Target, the enamine deaminase RidA (YjgF/YER057c/UK114 family): MKHFLLLTFLFVFNINFAQETKIKKEKWHWNNGPKQDTVIGYAQVLKVDNVLYISGAVTTELTPAGITTVYNDLKASLASYGATFANVVKENLYTTDIETMKKYNNVRKKFYNGDFPAATWVQIVQLYMPTAKLEVELVAHLPK

Starting design, a 65-residue minibinder: SLEEQARYFASLSREQQIDLFSEIARRNPGEKREPARQAFGNVMQSPPGDLDAARELIRALRAAQ

Predicted complex (target, then binder):
Amino acid sequence: MKHFLLLTFLFVFNINFAQETKIKKEKWHWNNGPKQDTVIGYAQVLKVDNVLYISGAVTTELTPAGITTVYNDLKASLASYGATFANVVKENLYTTDIETMKKYNNVRKKFYNGDFPAATWVQIVQLYMPTAKLEVELVAHLPK
Amino acid sequence: SLEEQARYFASLSREQQIDLFSEIARRNPGEKREPARQAFGNVMQSPPGDLDAARELIRALRAAQ
């Protein structure tokens, strides 16, 4: 009797532990690289519905040129699905030297053209690659 | 022609190439454009003036029309 009530409960409330729910994911990578997708195991851009999840761009140089390289890489990632920085809703910025990033803030601000996203800025001890000094990841929304 | 479009594209700065592709991709969403998106990824891994990469991109864009 208890097992029958449990099964009826699961059925009535559409509880299905055996059914896998999959979402449609579109992926973009730098070059045609099974290296990113299958060997290392990540997408540079992942599109789900109208949302772009953008993997971090990195530099080993905390200079205006290095920061520009990061944001140009992010620009290309956005462009892969026809987005620009105007579509960005969240920026996460990770750096080994937050004071230098504050000093050069105008370099990144230019890319947003006055339309700034929600943002988190943190100093960390180390990035995945020990020589990296800055990594920036984004979330962007395509218009419906 | 394909060659004329490829030379035009290869003549653009990197920033101009990104802006142009962003506009094309914005106007042409969907899975049928996946080959063009991948060709764009290959362009970004090549020098801006690489004519072979530009031809590959233009070919992929034309095939998706």

The site comprised a target helix carrying K75, A76, A79, S80 and Y81, and a neighbouring strand and loops spanning K24 to N32. From binder helix 2, I18, F21 and S22 lay against the target helix, while E15 and D19 formed salt bridges with target K75. From binder helix 3, F40 and M44 reached target W28 and W30, respectively.

All structures and outcomes here were computed, and none was measured in an assay. Each mutant was compared with the parent sequence, the best design up to that point. Residues below belong to the binder unless assigned to the target.

## Mutant 1

With G41->E, the binder was predicted to bind far less avidly than the parent sequence. G41 in helix 3 had grazed target W28, H29, W30 and N31, and the mutant could not be placed reliably. This close approach probably left no room for a glutamate side chain.

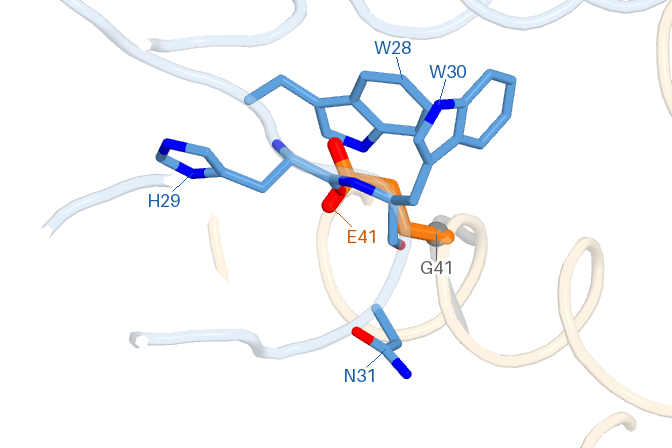
G41->E overlaid on the parent pose, with the old residue in gray, the new in orange and target W28, H29, W30 and N31 in blue. In every panel, a dashed line is a polar contact in that particular model; the text goes by what most predictions agree on, which may be fewer bonds.

## Mutant 2

With A25->Y in place, predicted engagement of the target was worse than with the parent sequence. The helix 2 alanine had only skimmed target A79 to G82. Tyrosine packed against target Y81 and G82, but E31 lost its salt bridge to target K24, suggesting that accommodating the ring disturbed the fit nearby.

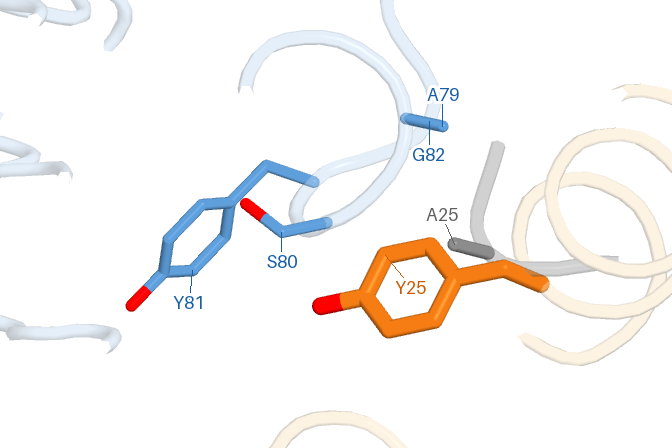
A25->Y beside target A79, S80, Y81 and G82.

## Mutant 3

Predicted binding by the S22->Q/S46->A mutant surpassed that of the parent sequence. In helix 2, the longer glutamine kept serine's contact with target A79, reached target G82 and T84, and hydrogen-bonded to the target backbone at G82 instead of A83. Loop residue 46 made no lasting contact in either form. Neither mutation was tested alone, and both were carried forward.

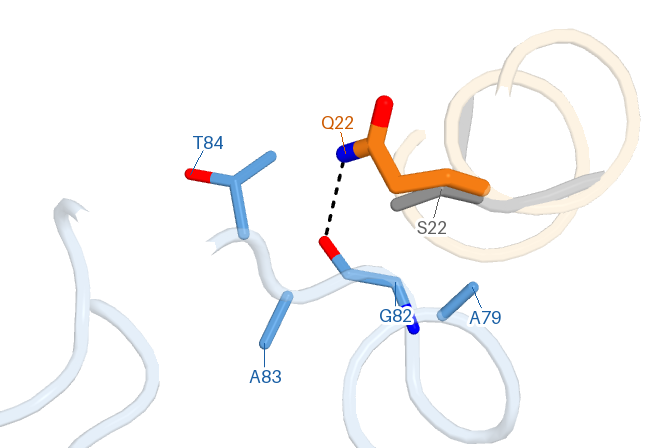
S22->Q beside target A79, G82, A83 and T84.

## Mutant 4

The binder with I18->D was expected to bind far less avidly than the parent sequence. I18 in helix 2 had rested on target K75 and A76, and no dependable pose remained. Despite the nearby lysine, a short, charged side chain apparently could not replace this nonpolar packing.

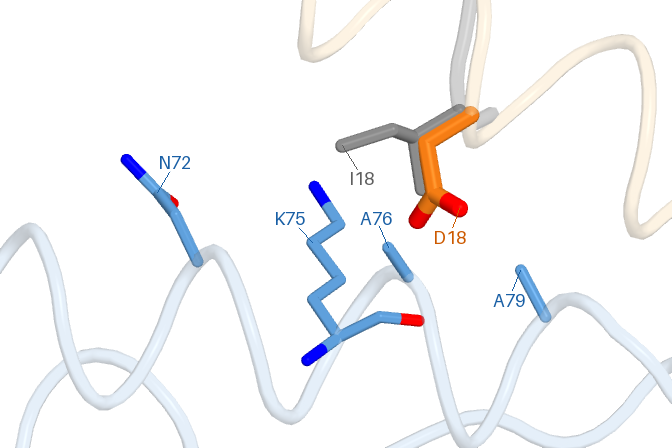
I18->D overlaid on the parent pose, with target N72, K75, A76 and A79.

## Mutant 5

With Q22->A/E31->D/R33->M/F40->W, the binder was predicted to bind more avidly than the parent sequence. W40 preserved phenylalanine's packing on target W28, A76, A79 and S80 and added a hydrogen bond to the target A76 backbone. A22 touched only target A79. D31 kept the salt bridge to target K24 and remained near the like charge of target E26, while residue 33 stayed off the interface.

Q38 and N42 lost hydrogen bonds to the target backbone at K27 and N32, respectively. The gain could not be assigned to one mutation, and all four were carried forward.

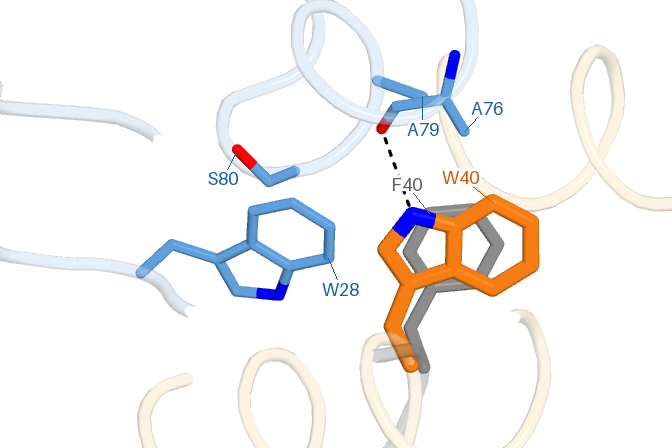
F40->W beside target W28, A76, A79 and S80.

## Mutant 6

With A22->I/W40->E/G41->F/Q45->L in place, modelled engagement was far worse than with the parent sequence. No credible complex emerged. In the parent, W40 had spanned the target's strand and helix, G41 had made a backbone-to-backbone hydrogen bond with target N31, and Q45 had lain against target W30 and N31. Lost aromatic packing and crowding at position 41 were both plausible causes.

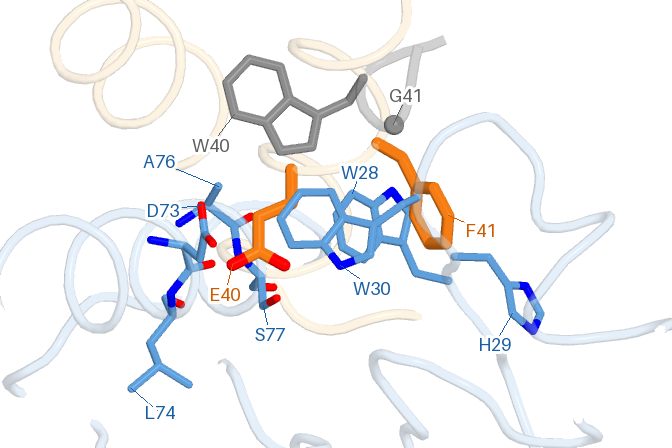
W40->E/G41->F overlaid on the parent pose, with target W28, H29, W30, D73, L74, A76 and S77.

## Mutant 7

Computed binding by the A22->L mutant trailed that of the parent sequence by a wide margin. Leucine reached beyond target A79 to G82, A83 and T84, but R26 lost contact with target G82, and W40 with target A79. Since glutamine had been accommodated here, the likely problem was branched, nonpolar bulk rather than length.

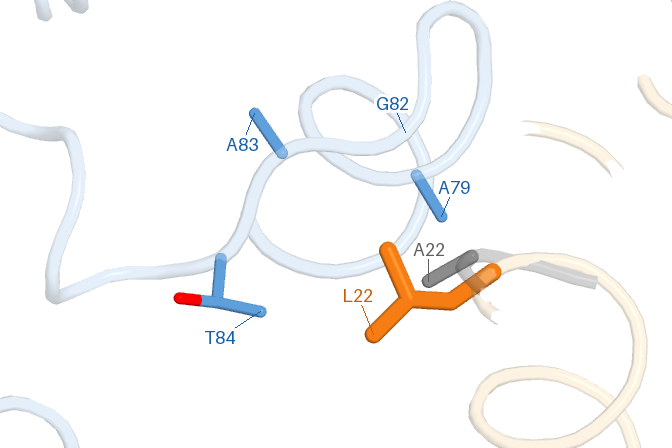
A22->L beside target A79, G82, A83 and T84.

## Mutant 8

The binder with F21->Y was expected to bind less avidly than the parent sequence. Both rings packed from helix 2 against target A79 and S80, so the contacts did not explain the decline. The added hydroxyl may have been partly buried without a partner.

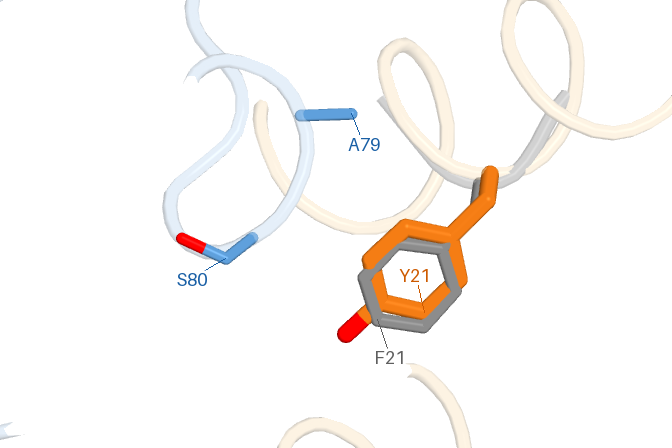
F21->Y beside target A79 and S80.

## Mutant 9

With W40->F, the binder was predicted to bind about as before. Phenylalanine still covered target A76, A79 and S80, but gave up contact with target W28 and the hydrogen bond to target A76. G41 lost its bond to target N31, while R37 gained packing on target S80. Tryptophan alone therefore seemed unlikely to explain the gain in mutant 5. The parent sequence kept W40.

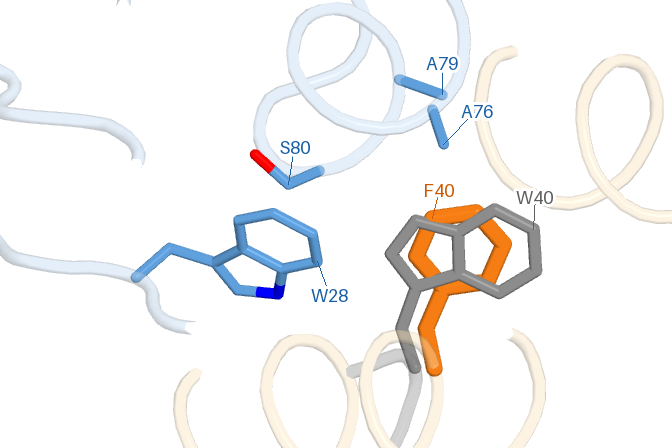
W40->F beside target W28, A76, A79 and S80.

## Mutant 10

With E15->D/A22->F/R26->N/G41->L in place, predicted engagement was far worse than with the parent sequence. The original residues had touched target K75 (only lightly), A79, G82 and N31, respectively, whereas the mutant had no well-defined binding mode. Bulk at positions 22 and 41 was a likely cause, given the earlier single mutations there.

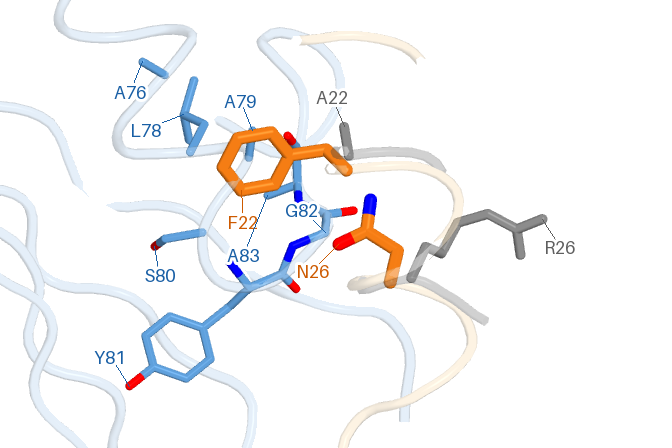
A22->F/R26->N overlaid on the parent pose, with target A76 and L78 to A83.

## Mutant 11

Modelled binding by the R26->M/N42->L mutant trailed that of the parent sequence. Methionine in helix 2 kept arginine's contact with target G82. Leucine in helix 3 packed against target N31, where asparagine had only brushed target N31 and N32. These contacts did not account for the loss, although polar residues may better suit these positions facing the target's loops.

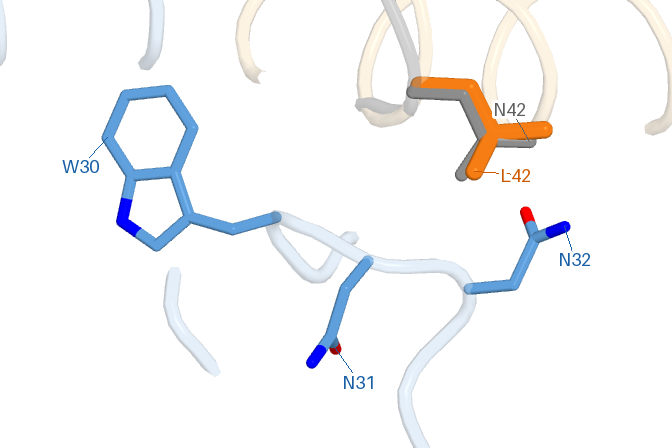
N42->L beside target W30, N31 and N32.

## Mutant 12

The binder with R26->T/R37->V/M44->F/Q45->L was expected to bind far less avidly than the parent sequence. Its position on the target became uncertain. R26 had contacted target G82, R37 had engaged target W28 and Y81, and M44 and Q45 had both leaned on target W30. The mutations spanned the interface, so their effects could not be separated.

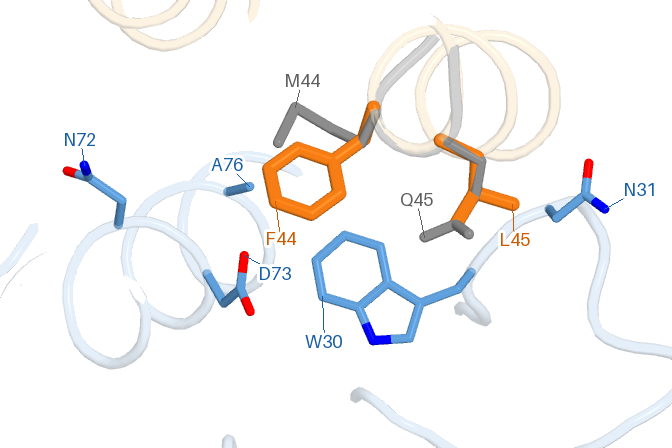
M44->F/Q45->L overlaid on the parent pose, with target W30, N31, N72, D73 and A76.

## Mutant 13

With I18->M/A25->T, the binder was predicted to bind far less avidly than the parent sequence. M18 retained contact with target K75 and A76 and extended to target N72. Unlike the lightly touching alanine, T25 packed against target Y81 and hydrogen-bonded to the target backbone at A79 and G82. However, G41 lost its backbone bond to target N31, perhaps because the new side chains shifted the binder.

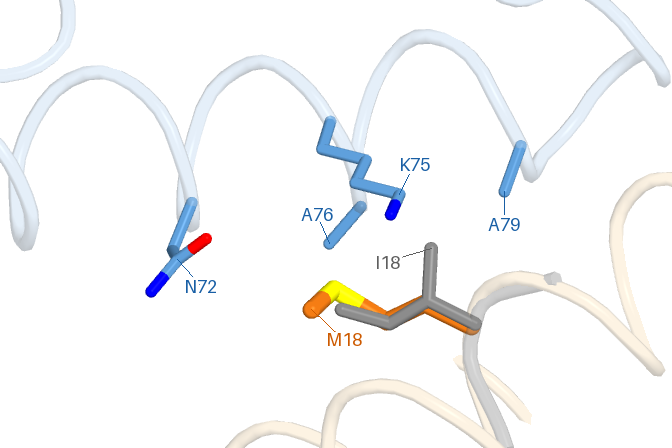
I18->M beside target N72, K75, A76 and A79.

## Mutant 14

With R37->H in place, computed engagement was far worse than with the parent sequence. This helix 3 position kept its backbone hydrogen bond to target W28 and its packing on target Y81, and gained a bond to the target S80 backbone. The contacts left the drop unexplained. Arginine's positive charge may have mattered near target E26, its salt-bridge partner in the starting design.

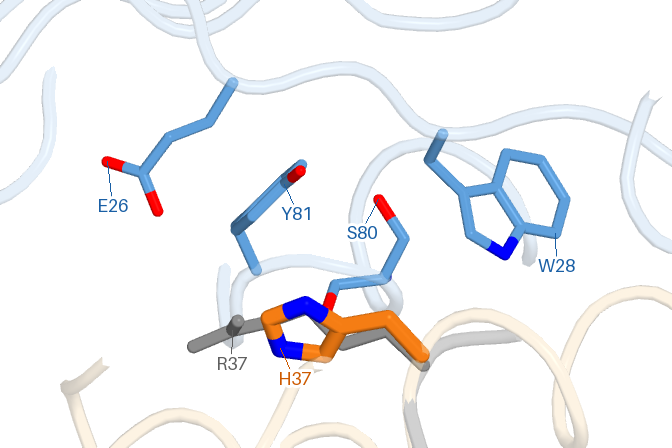
R37->H beside target E26, W28, S80 and Y81.

## Mutant 15

Predicted binding by the A22->L/A25->S/N42->D/M44->I mutant fell far behind that of the parent sequence. S25 gained hydrogen bonds to the target backbone at A79, S80 and G82, as did D42 at target N32, and I44 kept methionine's contacts with target W30 and A76. As in mutant 7, L22 spread toward target T84 while R26 and W40 lost contact with target G82 and A79, respectively. Leucine may thus have been enough to cause the decline.

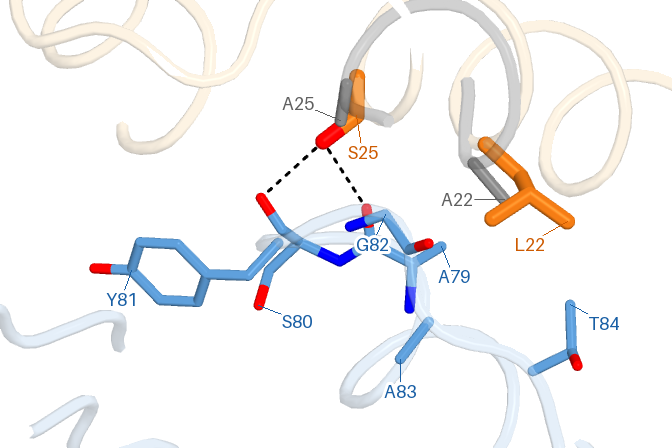
A22->L/A25->S beside target A79 to T84.

## Mutant 16

The binder with L61->V was expected to bind more avidly than the parent sequence. Neither residue at this helix 4 position made lasting contact with the target, but N42 regained its hydrogen bond to the target N32 backbone. The effect was presumably indirect, perhaps through altered packing among the binder's helices. The mutation was carried forward.

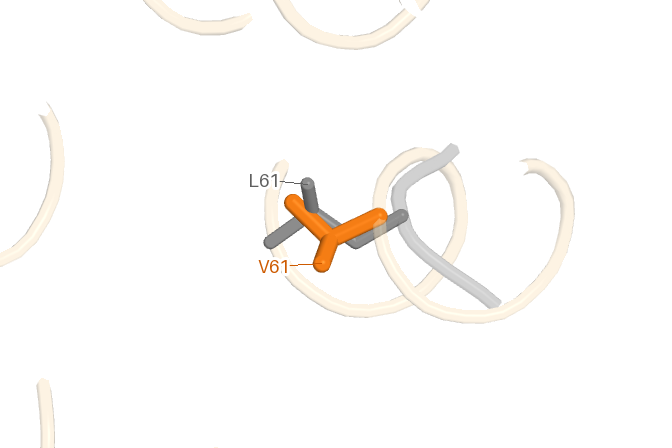
L61->V, with no target residue close enough to be drawn.

## Mutant 17

With I18->T/R26->T/W40->M/G41->L, the binder was predicted to bind far less avidly than the parent sequence. It could not be placed with confidence. The mutations replaced the side chains packed against target K75, G82 and W28, among others, and put bulk where G41 had bonded to target N31. The result matched the other replacements of G41, without isolating that cause.

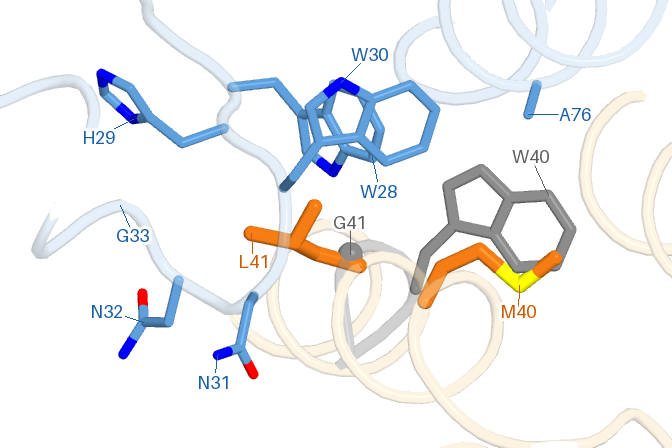
W40->M/G41->L overlaid on the parent pose, with target W28 to G33 and A76.

## Mutant 18

With W40->Y/N42->S in place, the target was predicted to be engaged about as well as by the parent sequence. Tyrosine kept packing on target W28, A79 and S80 and the hydrogen bond to target A76, although neither it nor M44 still packed against that alanine. S42 lost asparagine's bond to target N32 and only skimmed the loop, while A25 gained packing on target Y81. Neither mutation was retained.

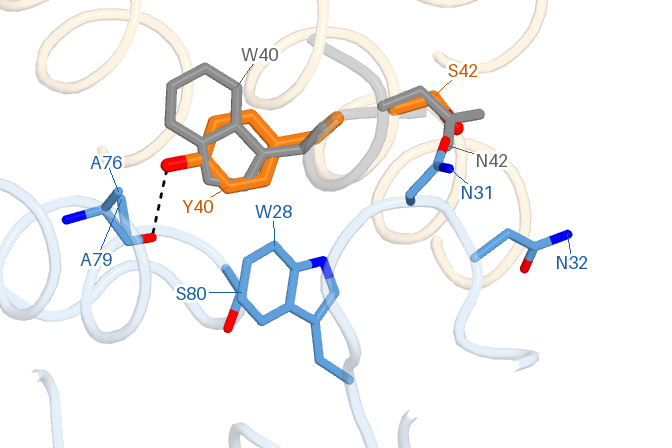
W40->Y/N42->S beside target W28, N31, N32, A76, A79 and S80.

## Final design and target preferences

The best design was mutant 16, which differed from the start by S22->A/E31->D/R33->M/F40->W/S46->A/L61->V. It was predicted to bind far better than the starting design, with a confidently modelled interface.

Final sequence: SLEEQARYFASLSREQQIDLFAEIARRNPGDKMEPARQAWGNVMQAPPGDLDAARELIRAVRAAQ

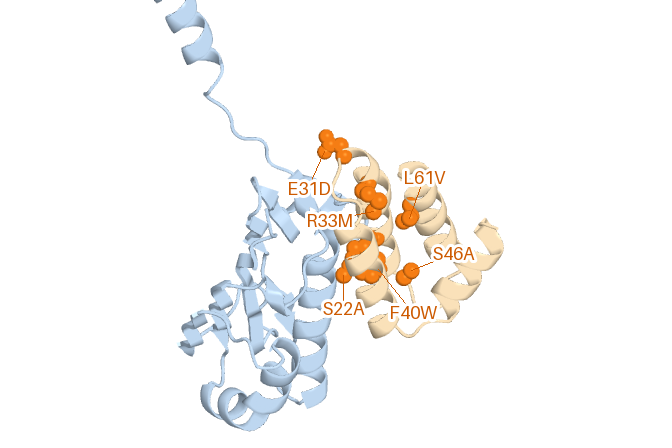
The final complex, with the target in pale blue, the binder in pale orange and side chains that differ from the start as orange spheres.

The predictions favored nonpolar coverage of the target helix, with I18 against target K75 and A76, and phenylalanine rather than tyrosine at position 21 against target A79 and S80. An aromatic ring suited position 40, where tryptophan, phenylalanine and tyrosine (tested with N42->S) performed similarly. Along the target's strand and loop, the favored arrangement had arginine at 37, glycine at 41, and M44 and Q45 against target W30. Polar residues completed it: D19 and D31 paired with target K75 and K24, R26 met target G82, and N42 bonded to target N32, though none of these was tested alone.

The predictions argued for keeping alanine at 22 and 25, although glutamine was also accommodated at 22. They disfavored bulky hydrophobic residues at either position, aspartate at 18, histidine at 37 and every tested replacement of G41. Added contacts often came with losses elsewhere, so the models favored side chains that let the binder sit closely against both the target's helix and its neighbouring strand and loop.